The target was a methyltransferase small domain-containing protein from Bacillota.

Target sequence: MSYELVDLGNGLVFKQKQDSFRFGCDGVEIANFCEGGKGDKIADLGAGTGIIDVLLAGKRGMNVTAVEIQSELCEYVRENSHINGLEDLITVINAPMQKISDYVEVGSMDAVVSNPPYRKCGSGMKQENRSIAIARHEIAVKLSEVCDAAAYLLSSGGKFFVINQTERLAETMYECKKRKLEPKKLQILTPNEVKEPHLFMLKCVKDGKEGLIVCKERPVRVEVN

Starting minibinder sequence: SKEALIAEIERIIAKYPLSGENRSWLESLIRFLREKGPGNPTIVEKVDRLVDWFLRYTLGVPR

The predicted pose of the binder on its target:
Amino acid sequence: MSYELVDLGNGLVFKQKQDSFRFGCDGVEIANFCEGGKGDKIADLGAGTGIIDVLLAGKRGMNVTAVEIQSELCEYVRENSHINGLEDLITVINAPMQKISDYVEVGSMDAVVSNPPYRKCGSGMKQENRSIAIARHEIAVKLSEVCDAAAYLLSSGGKFFVINQTERLAETMYECKKRKLEPKKLQILTPNEVKEPHLFMLKCVKDGKEGLIVCKERPVRVEVN
Amino acid sequence: SKEALIAEIERIIAKYPLSGENRSWLESLIRFLREKGPGNPTIVEKVDRLVDWFLRYTLGVPR
């Protein structure tokens, strides 16, 4: 197992696995798509190694709650928080997001962000077996459960930010609207490489009025800022 | 300073019975420090915090 240290710019660095480097592009995009600043409380549902958390806390000064079920990934979030001096801004909850009510009060967040599971990490990640991939997907959180957690955490008028492959866009909008998470802004990201999927980023507002704005599509950016 | 931190990392490598993976990681930090262009004190500070984490939590020893 081999790690690398990545310079994120703006005085931030990030430790990650060598074969997972491109995973951060999705996280960078959704972090930049988020809204908010100092004093705002945001939950990251399925934090992974913490790229979103470091960017939100380090660049925006937000108070981040990183929710991650895998203890090994939680330690990466803690390590990356320590490296960047962000321990006072990033809280790690090692738990399934379906149990978030055991840890966080209802309606206590200004925002929620998620890059839901089933996406492969960046370049170099390999599926060894279709049965293993299916089991990992079935252990991973369903979109309905992500939306349940987001709806629980958000105050009325709070914002939910989500990134995923465009093939999951209709399902995502459906699960959001069922829970009064009203789609307000959609950004389509085109792939830089032929084999990579199109992505969407969606902003929803809890108890928001109808009126979706669709941004002009653009390529995925691979650089921070 | 970058040079002082590199020397400290080299001392850690010499002092502790490290696994191959842990040794390789520390050597990669030295390479990272050397590969940066004109001095970047923020990068040195971040690697310094990473060395602190490595000692406290990876090795379980005081710095």

All structures and binding effects described here were computed, and none was measured.

The first mutant combined K36Q and L50R, and it ranked far worse than the starting design, which remained the reference. Binder K36, in helix 2, had only grazed target D7, while L50, in helix 3, had rested against target L5 and I83. The mutant could not be placed reliably on the target. A charged arginine probably suited that hydrophobic patch poorly, although the two mutations were not tested separately.

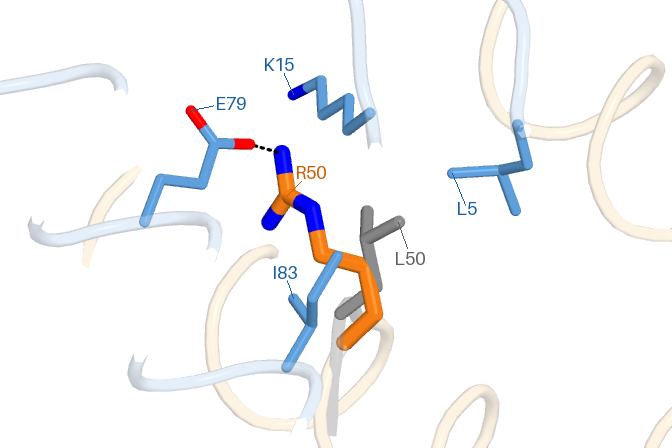
L50R near target L5 and I83, with the old side chain in gray, the new one in orange and target residues in blue. Each close-up shows one of several predicted models, with close polar atoms joined by dashes; the text counts only contacts that most of the models share.

K46Q, L50F and R56Q, all in helix 3, together had a negative predicted effect. Binder K46 had hydrogen-bonded to the backbone of target G11 while lying against V13, I83 and N84, whereas R56 had only brushed target H82. No dependable bound structure emerged. Glutamine may have lacked the reach and charge of lysine, or phenylalanine may have crowded position 50.

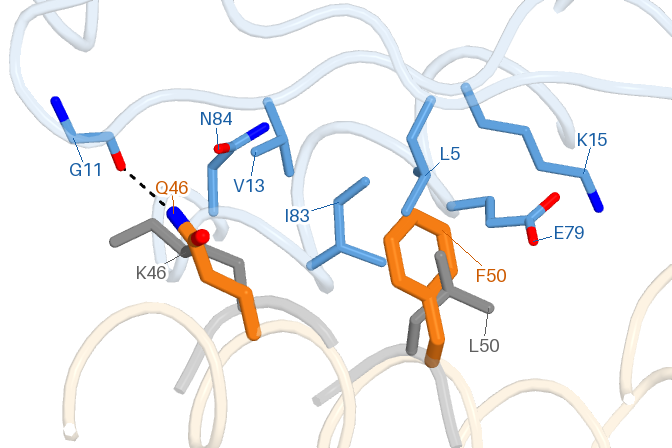
K46Q and L50F among target L5, G11, V13, I83 and N84.

The pair L29F and L50M was predicted to be harmless, with no gain to carry forward. In helix 2, F29 leaned on target L5, which leucine had scarcely reached, and the flexible M50 added target V13 to its contacts with L5 and I83. Binder S24 also met target Y3, but W25 lost target E4 and K46 lost its bond to G11. These gains and losses may have cancelled.

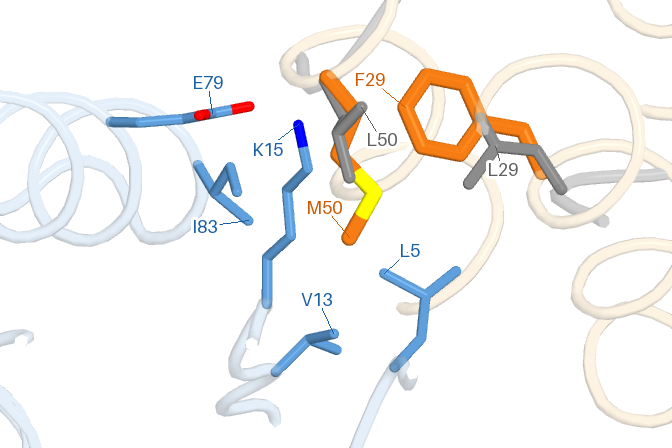
L50M and L29F beside target L5, V13 and I83.

A mutant carrying F32M, K46S and W53N ranked far worse and had no credible docked arrangement. Binder F32, in helix 2, had covered target L5, and W53, in helix 3, had lain across target R78, E79 and H82. Removing both aromatic side chains while shortening residue 46 presumably gave up too much contact surface.

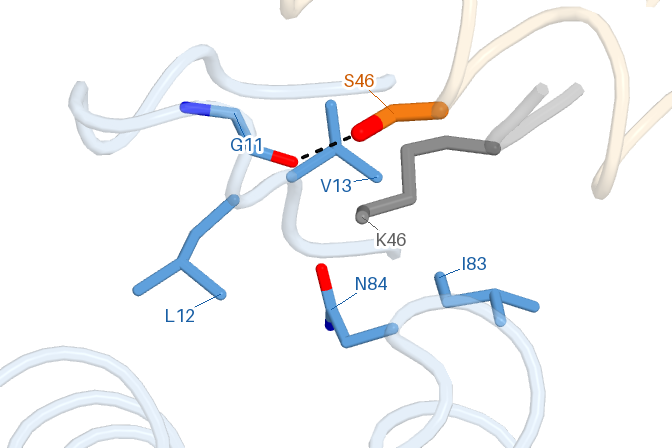
K46S near target G11, V13, I83 and N84.

With K36R and D52N, the predicted effect was neutral, and the reference stayed. R36 formed a salt bridge with target D7, while N52, in helix 3, gave up the aspartate's hydrogen bond to target H82. One polar interaction may have paid for the other, or neither mattered much.

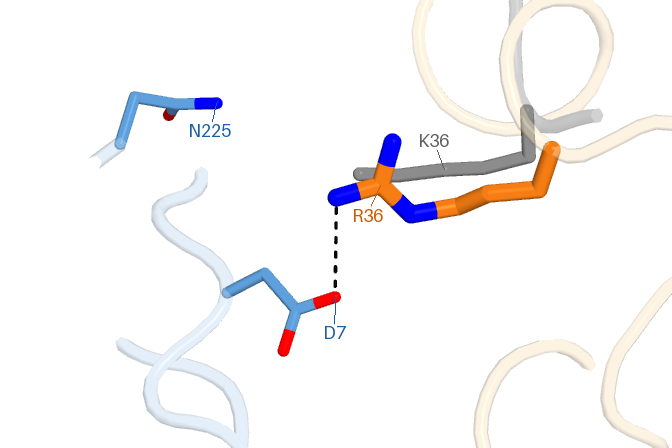
K36R beside target D7 and N225.

W53D with Y57N was predicted to be helpful, and this mutant became the reference. D53 traded the tryptophan's broad contact for a hydrogen bond to target H82. Residue 57, also in helix 3, had no lasting target contact in either form. Elsewhere, binder F32, K36 and I43 gained contact with target V6, D7 and G11 respectively, while K46 and R49 drew away from I83 and the R49 backbone lost its bond to H82. The contacts did not clearly explain the gain.

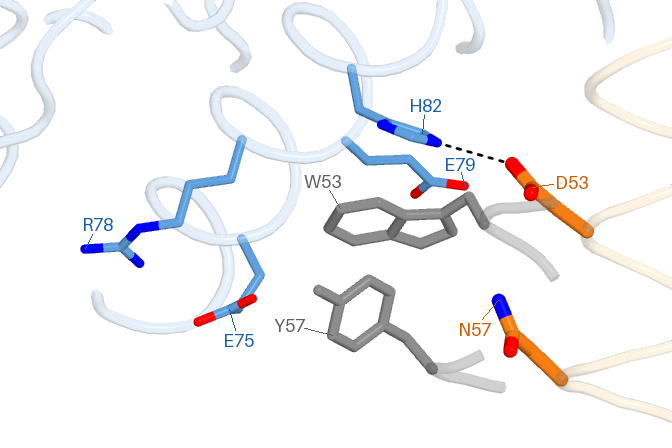
W53D and Y57N, shown with target E75, R78, E79 and H82.

The predicted effect of S28M, K46S and L50Y was strongly negative, and the mutant's position on the target was uncertain. Binder S28, in helix 2, had made only glancing contact with target Y3. K46 had been hydrogen-bonding to both target G11 and N84, a span that serine was probably too short to cover. Tyrosine also brought bulk and a hydroxyl to the nonpolar site at L5 and I83.

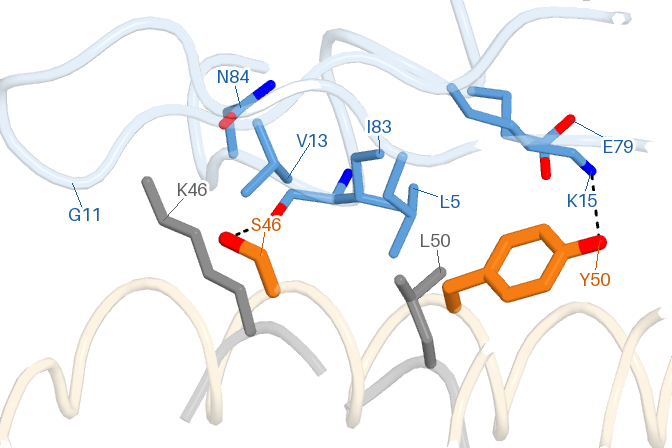
K46S and L50Y among target L5, G11, V13, I83 and N84.

Combining N40L, I43V and V47G was predicted to be very harmful. Binder N40, in a loop, had skimmed target G11. In helix 3, I43 had sat against target G11 and V13, and V47 had just reached L5. The mutant found no convincing placement. Because glycine tends to destabilize helices, damage to the binder's own fold was one possible cause.

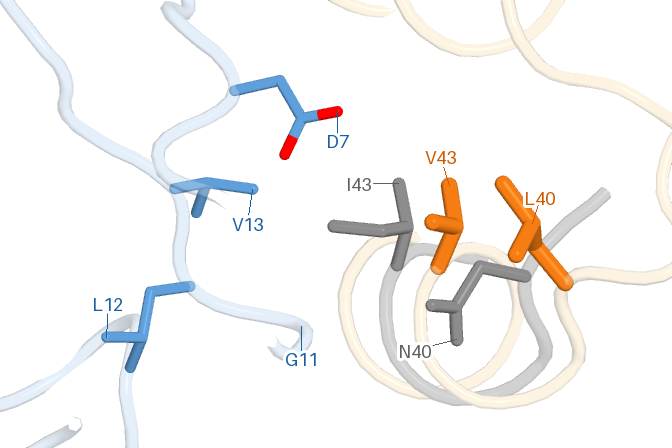
I43V and N40L near target D7, G11 and V13.

E21M with K46T ranked far worse, with no trustworthy complex to inspect. Binder E21, in helix 2, had only lightly touched target M1 and Y3, so K46 had more to lose. A short, branched threonine seemed unlikely to reproduce its hydrogen bonds to target G11 and N84.

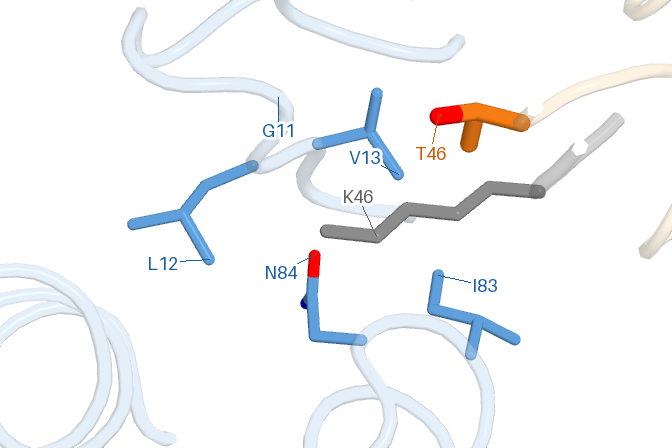
K46T beside target G11, V13 and N84.

For E21Q, F32V and K46E, the predicted effect was strongly negative. In this reference, binder F32 had spread over target L5, V6, D7 and V13, more than valine could be expected to cover. Glutamate at 46 reversed the charge and could not donate hydrogen bonds as lysine had. Both were plausible reasons why the binding mode was left unresolved.

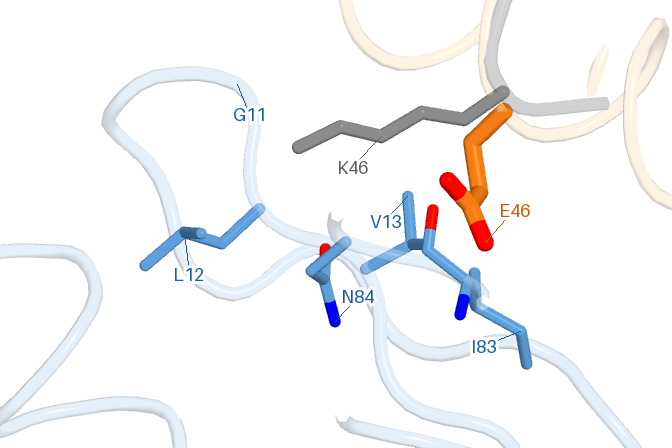
K46E near target G11, V13 and N84, with the mutant overlaid on the reference pose.

The mutant with K36S, K46Q and L50T ranked far worse and could not be docked with confidence. It removed the lysine that by then formed a salt bridge with target D7, shortened residue 46 and put a polar group beside target L5 and I83. The share of each mutation was unknown.

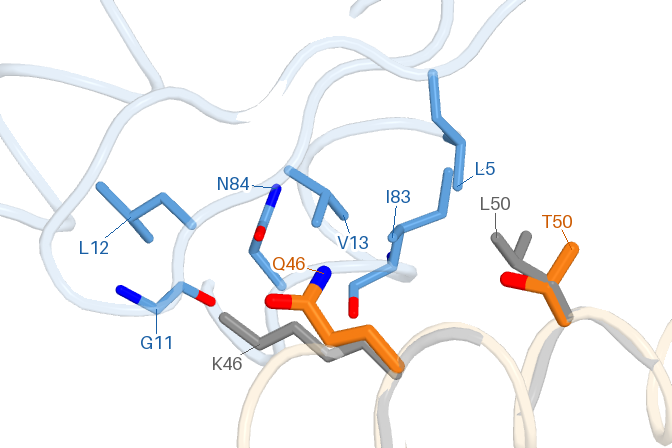
K46Q and L50T near target L5, G11, V13 and I83, with the mutant superimposed on the reference pose.

K36N, N40Q and K46W were together predicted to be very harmful, and no reliable placement was found. The charge facing target D7 was again removed. Tryptophan offered plenty of surface at 46, but a rigid ring was probably a poor substitute for a flexible chain whose charged tip reached target G11.

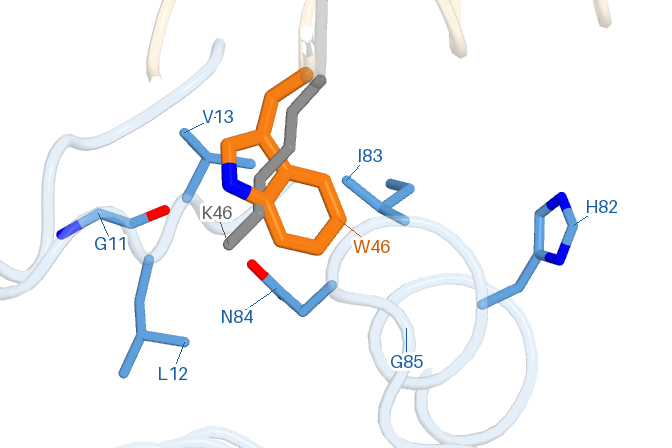
K46W near target G11, V13, I83 and N84, with the mutant overlaid on the reference pose.

S28I, L29I and D53W had a large positive predicted effect and were carried into a new reference. The restored W53 lay across target R78, E79 and H82 and now hydrogen-bonded to E79. I28 and I29 only grazed target Y3 and L5. Binder E21 gained target M1, K46 regained I83, and the R49 backbone bonded to H82 again, although the K36 salt bridge and the K46 bond to N84 disappeared. Tryptophan's broad face was an appealing explanation, yet its earlier removal had also accompanied a gain. Its value may have depended on N57 or the new isoleucines.

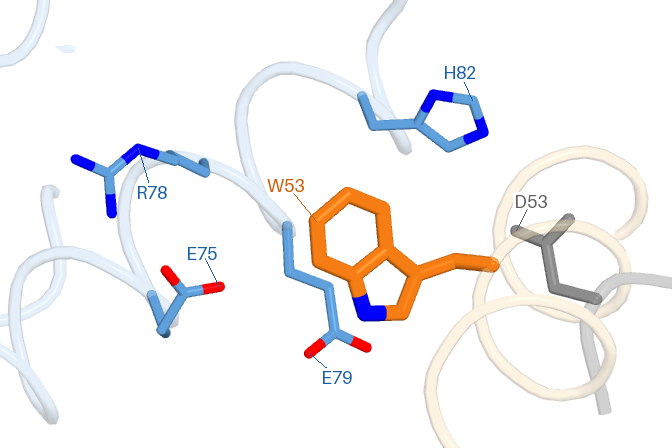
D53W against target R78, E79 and H82.

A mutant with N22D, I28S and K46R ranked worse. Residue 22, in helix 2, stayed clear of the target, and residue 28 remained marginal at target Y3. R46 kept the lysine's contacts and added a hydrogen bond to the backbone of target N84. Binder I43 gained target V13, while W53 lost its bond to E79. The contacts gave no clear reason for the decline.

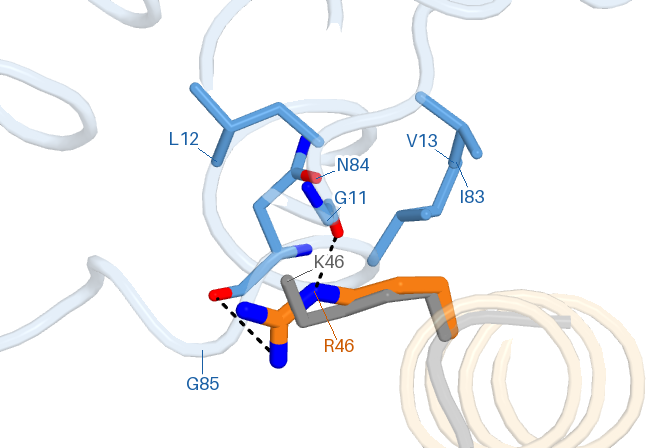
K46R beside target G11, V13, I83 and N84.

On their own, I28S and K46R were also predicted to be harmful, with the same contact changes. N22D had therefore not been needed for the decline. Since arginine preserved the interactions at 46, losing the hydrophobic I28 was a reasonable suspect, though the pair was never separated.

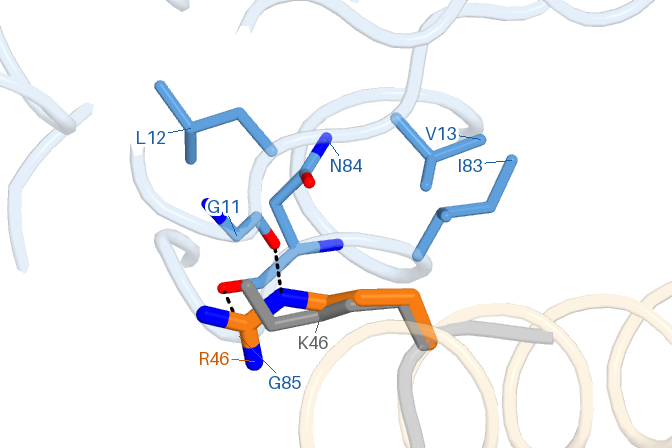
K46R with target G11, V13, I83 and N84.

I29L, K46R and L50A ranked better together and became the reference. R46 donated hydrogen bonds to the backbones of target G11 and N84, which suited its forked, charged tip. A50 kept target I83 but released L5, and L29 stayed marginal. Binder I28 settled against target Y3, K36 recovered its salt bridge with D7, and R49 reached G85, while E21, W25 and F32 lost M1, E4 and V6 respectively. Alanine may have let the helix seat differently around the larger arginine, but no mutation could be credited alone.

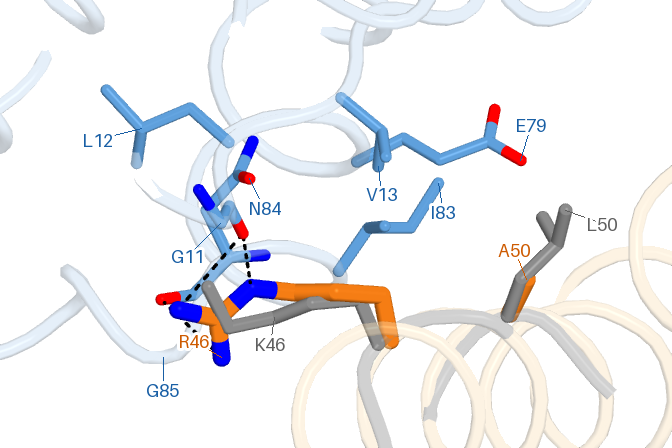
K46R and L50A among target G11, V13, I83 and N84.

The predicted effect of K36M, R49D and D52Y was strongly negative. M36 lost hold of target D7. In helix 3, R49 had formed a salt bridge with target E87 and a side-chain hydrogen bond to the H82 backbone. D49 made neither and probably repelled E87. Y52 rested against H82 without the aspartate's hydrogen bond. The binder shifted, and its F32 slipped off target D7 and V13.

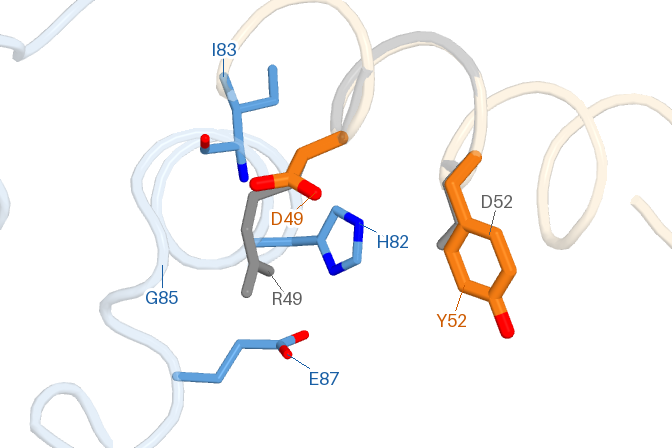
R49D and D52Y near target H82, I83 and E87.

L29R, F32A and T42I were predicted to be very harmful and were not kept. The binder adopted a different orientation, with R29 against target V13 and hydrogen-bonded to the I83 backbone. A32 only brushed G11, and I42, in helix 3, lost the threonine's contact with that residue. Removing the aromatic ring while adding a charge nearby probably undid the hydrophobic fit over target L5 and V13.

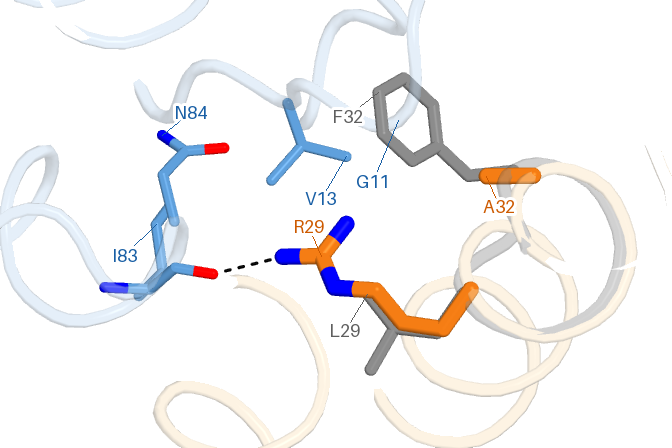
F32A and L29R near target G11, V13 and I83, with the reference binder overlaid on the new pose.

The best design overall came from the I29L, K46R and L50A mutant. It ranked far better than the start, had a confidently predicted interface, and differed from the start by S28I, K46R, L50A and Y57N.

Final sequence: SKEALIAEIERIIAKYPLSGENRSWLEILIRFLREKGPGNPTIVERVDRAVDWFLRNTLGVPR

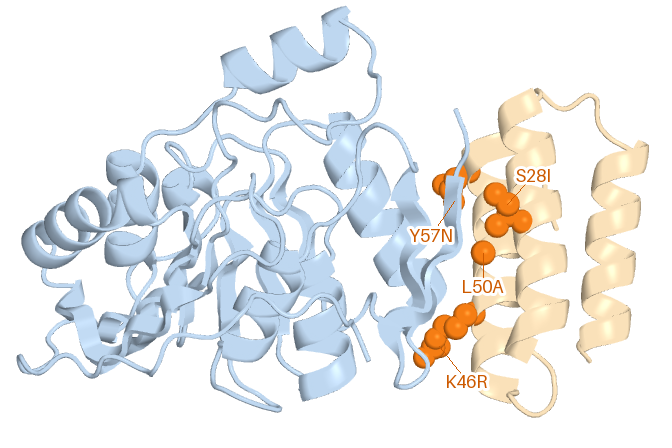
The final complex, with the target in pale blue, the binder in pale orange and side chains that differ from the start as orange spheres.

Taken together, the predictions favored hydrophobic cover from binder helix 2, with W25 and I28 at target Y3 and F32 over L5 and V13. In helix 3, they favored a long, positive side chain at 46 reaching target G11 and N84, arginine at 49 facing H82 and E87, and, in the later designs, tryptophan at 53 across R78, E79 and H82. Alanine, leucine or methionine could occupy position 50 beside target I83. Binder E21, K36 and D52 supplied polar partners for target K17, D7 and H82, while T42 rested on G11.

The predictions disfavored mutants that replaced residue 46 with anything tried other than arginine, shrank F32, put polar or aromatic groups at 50, made 49 acidic or introduced glycine at 47. Every mutation had been tested alongside others, so these preferences remained inferences from combinations.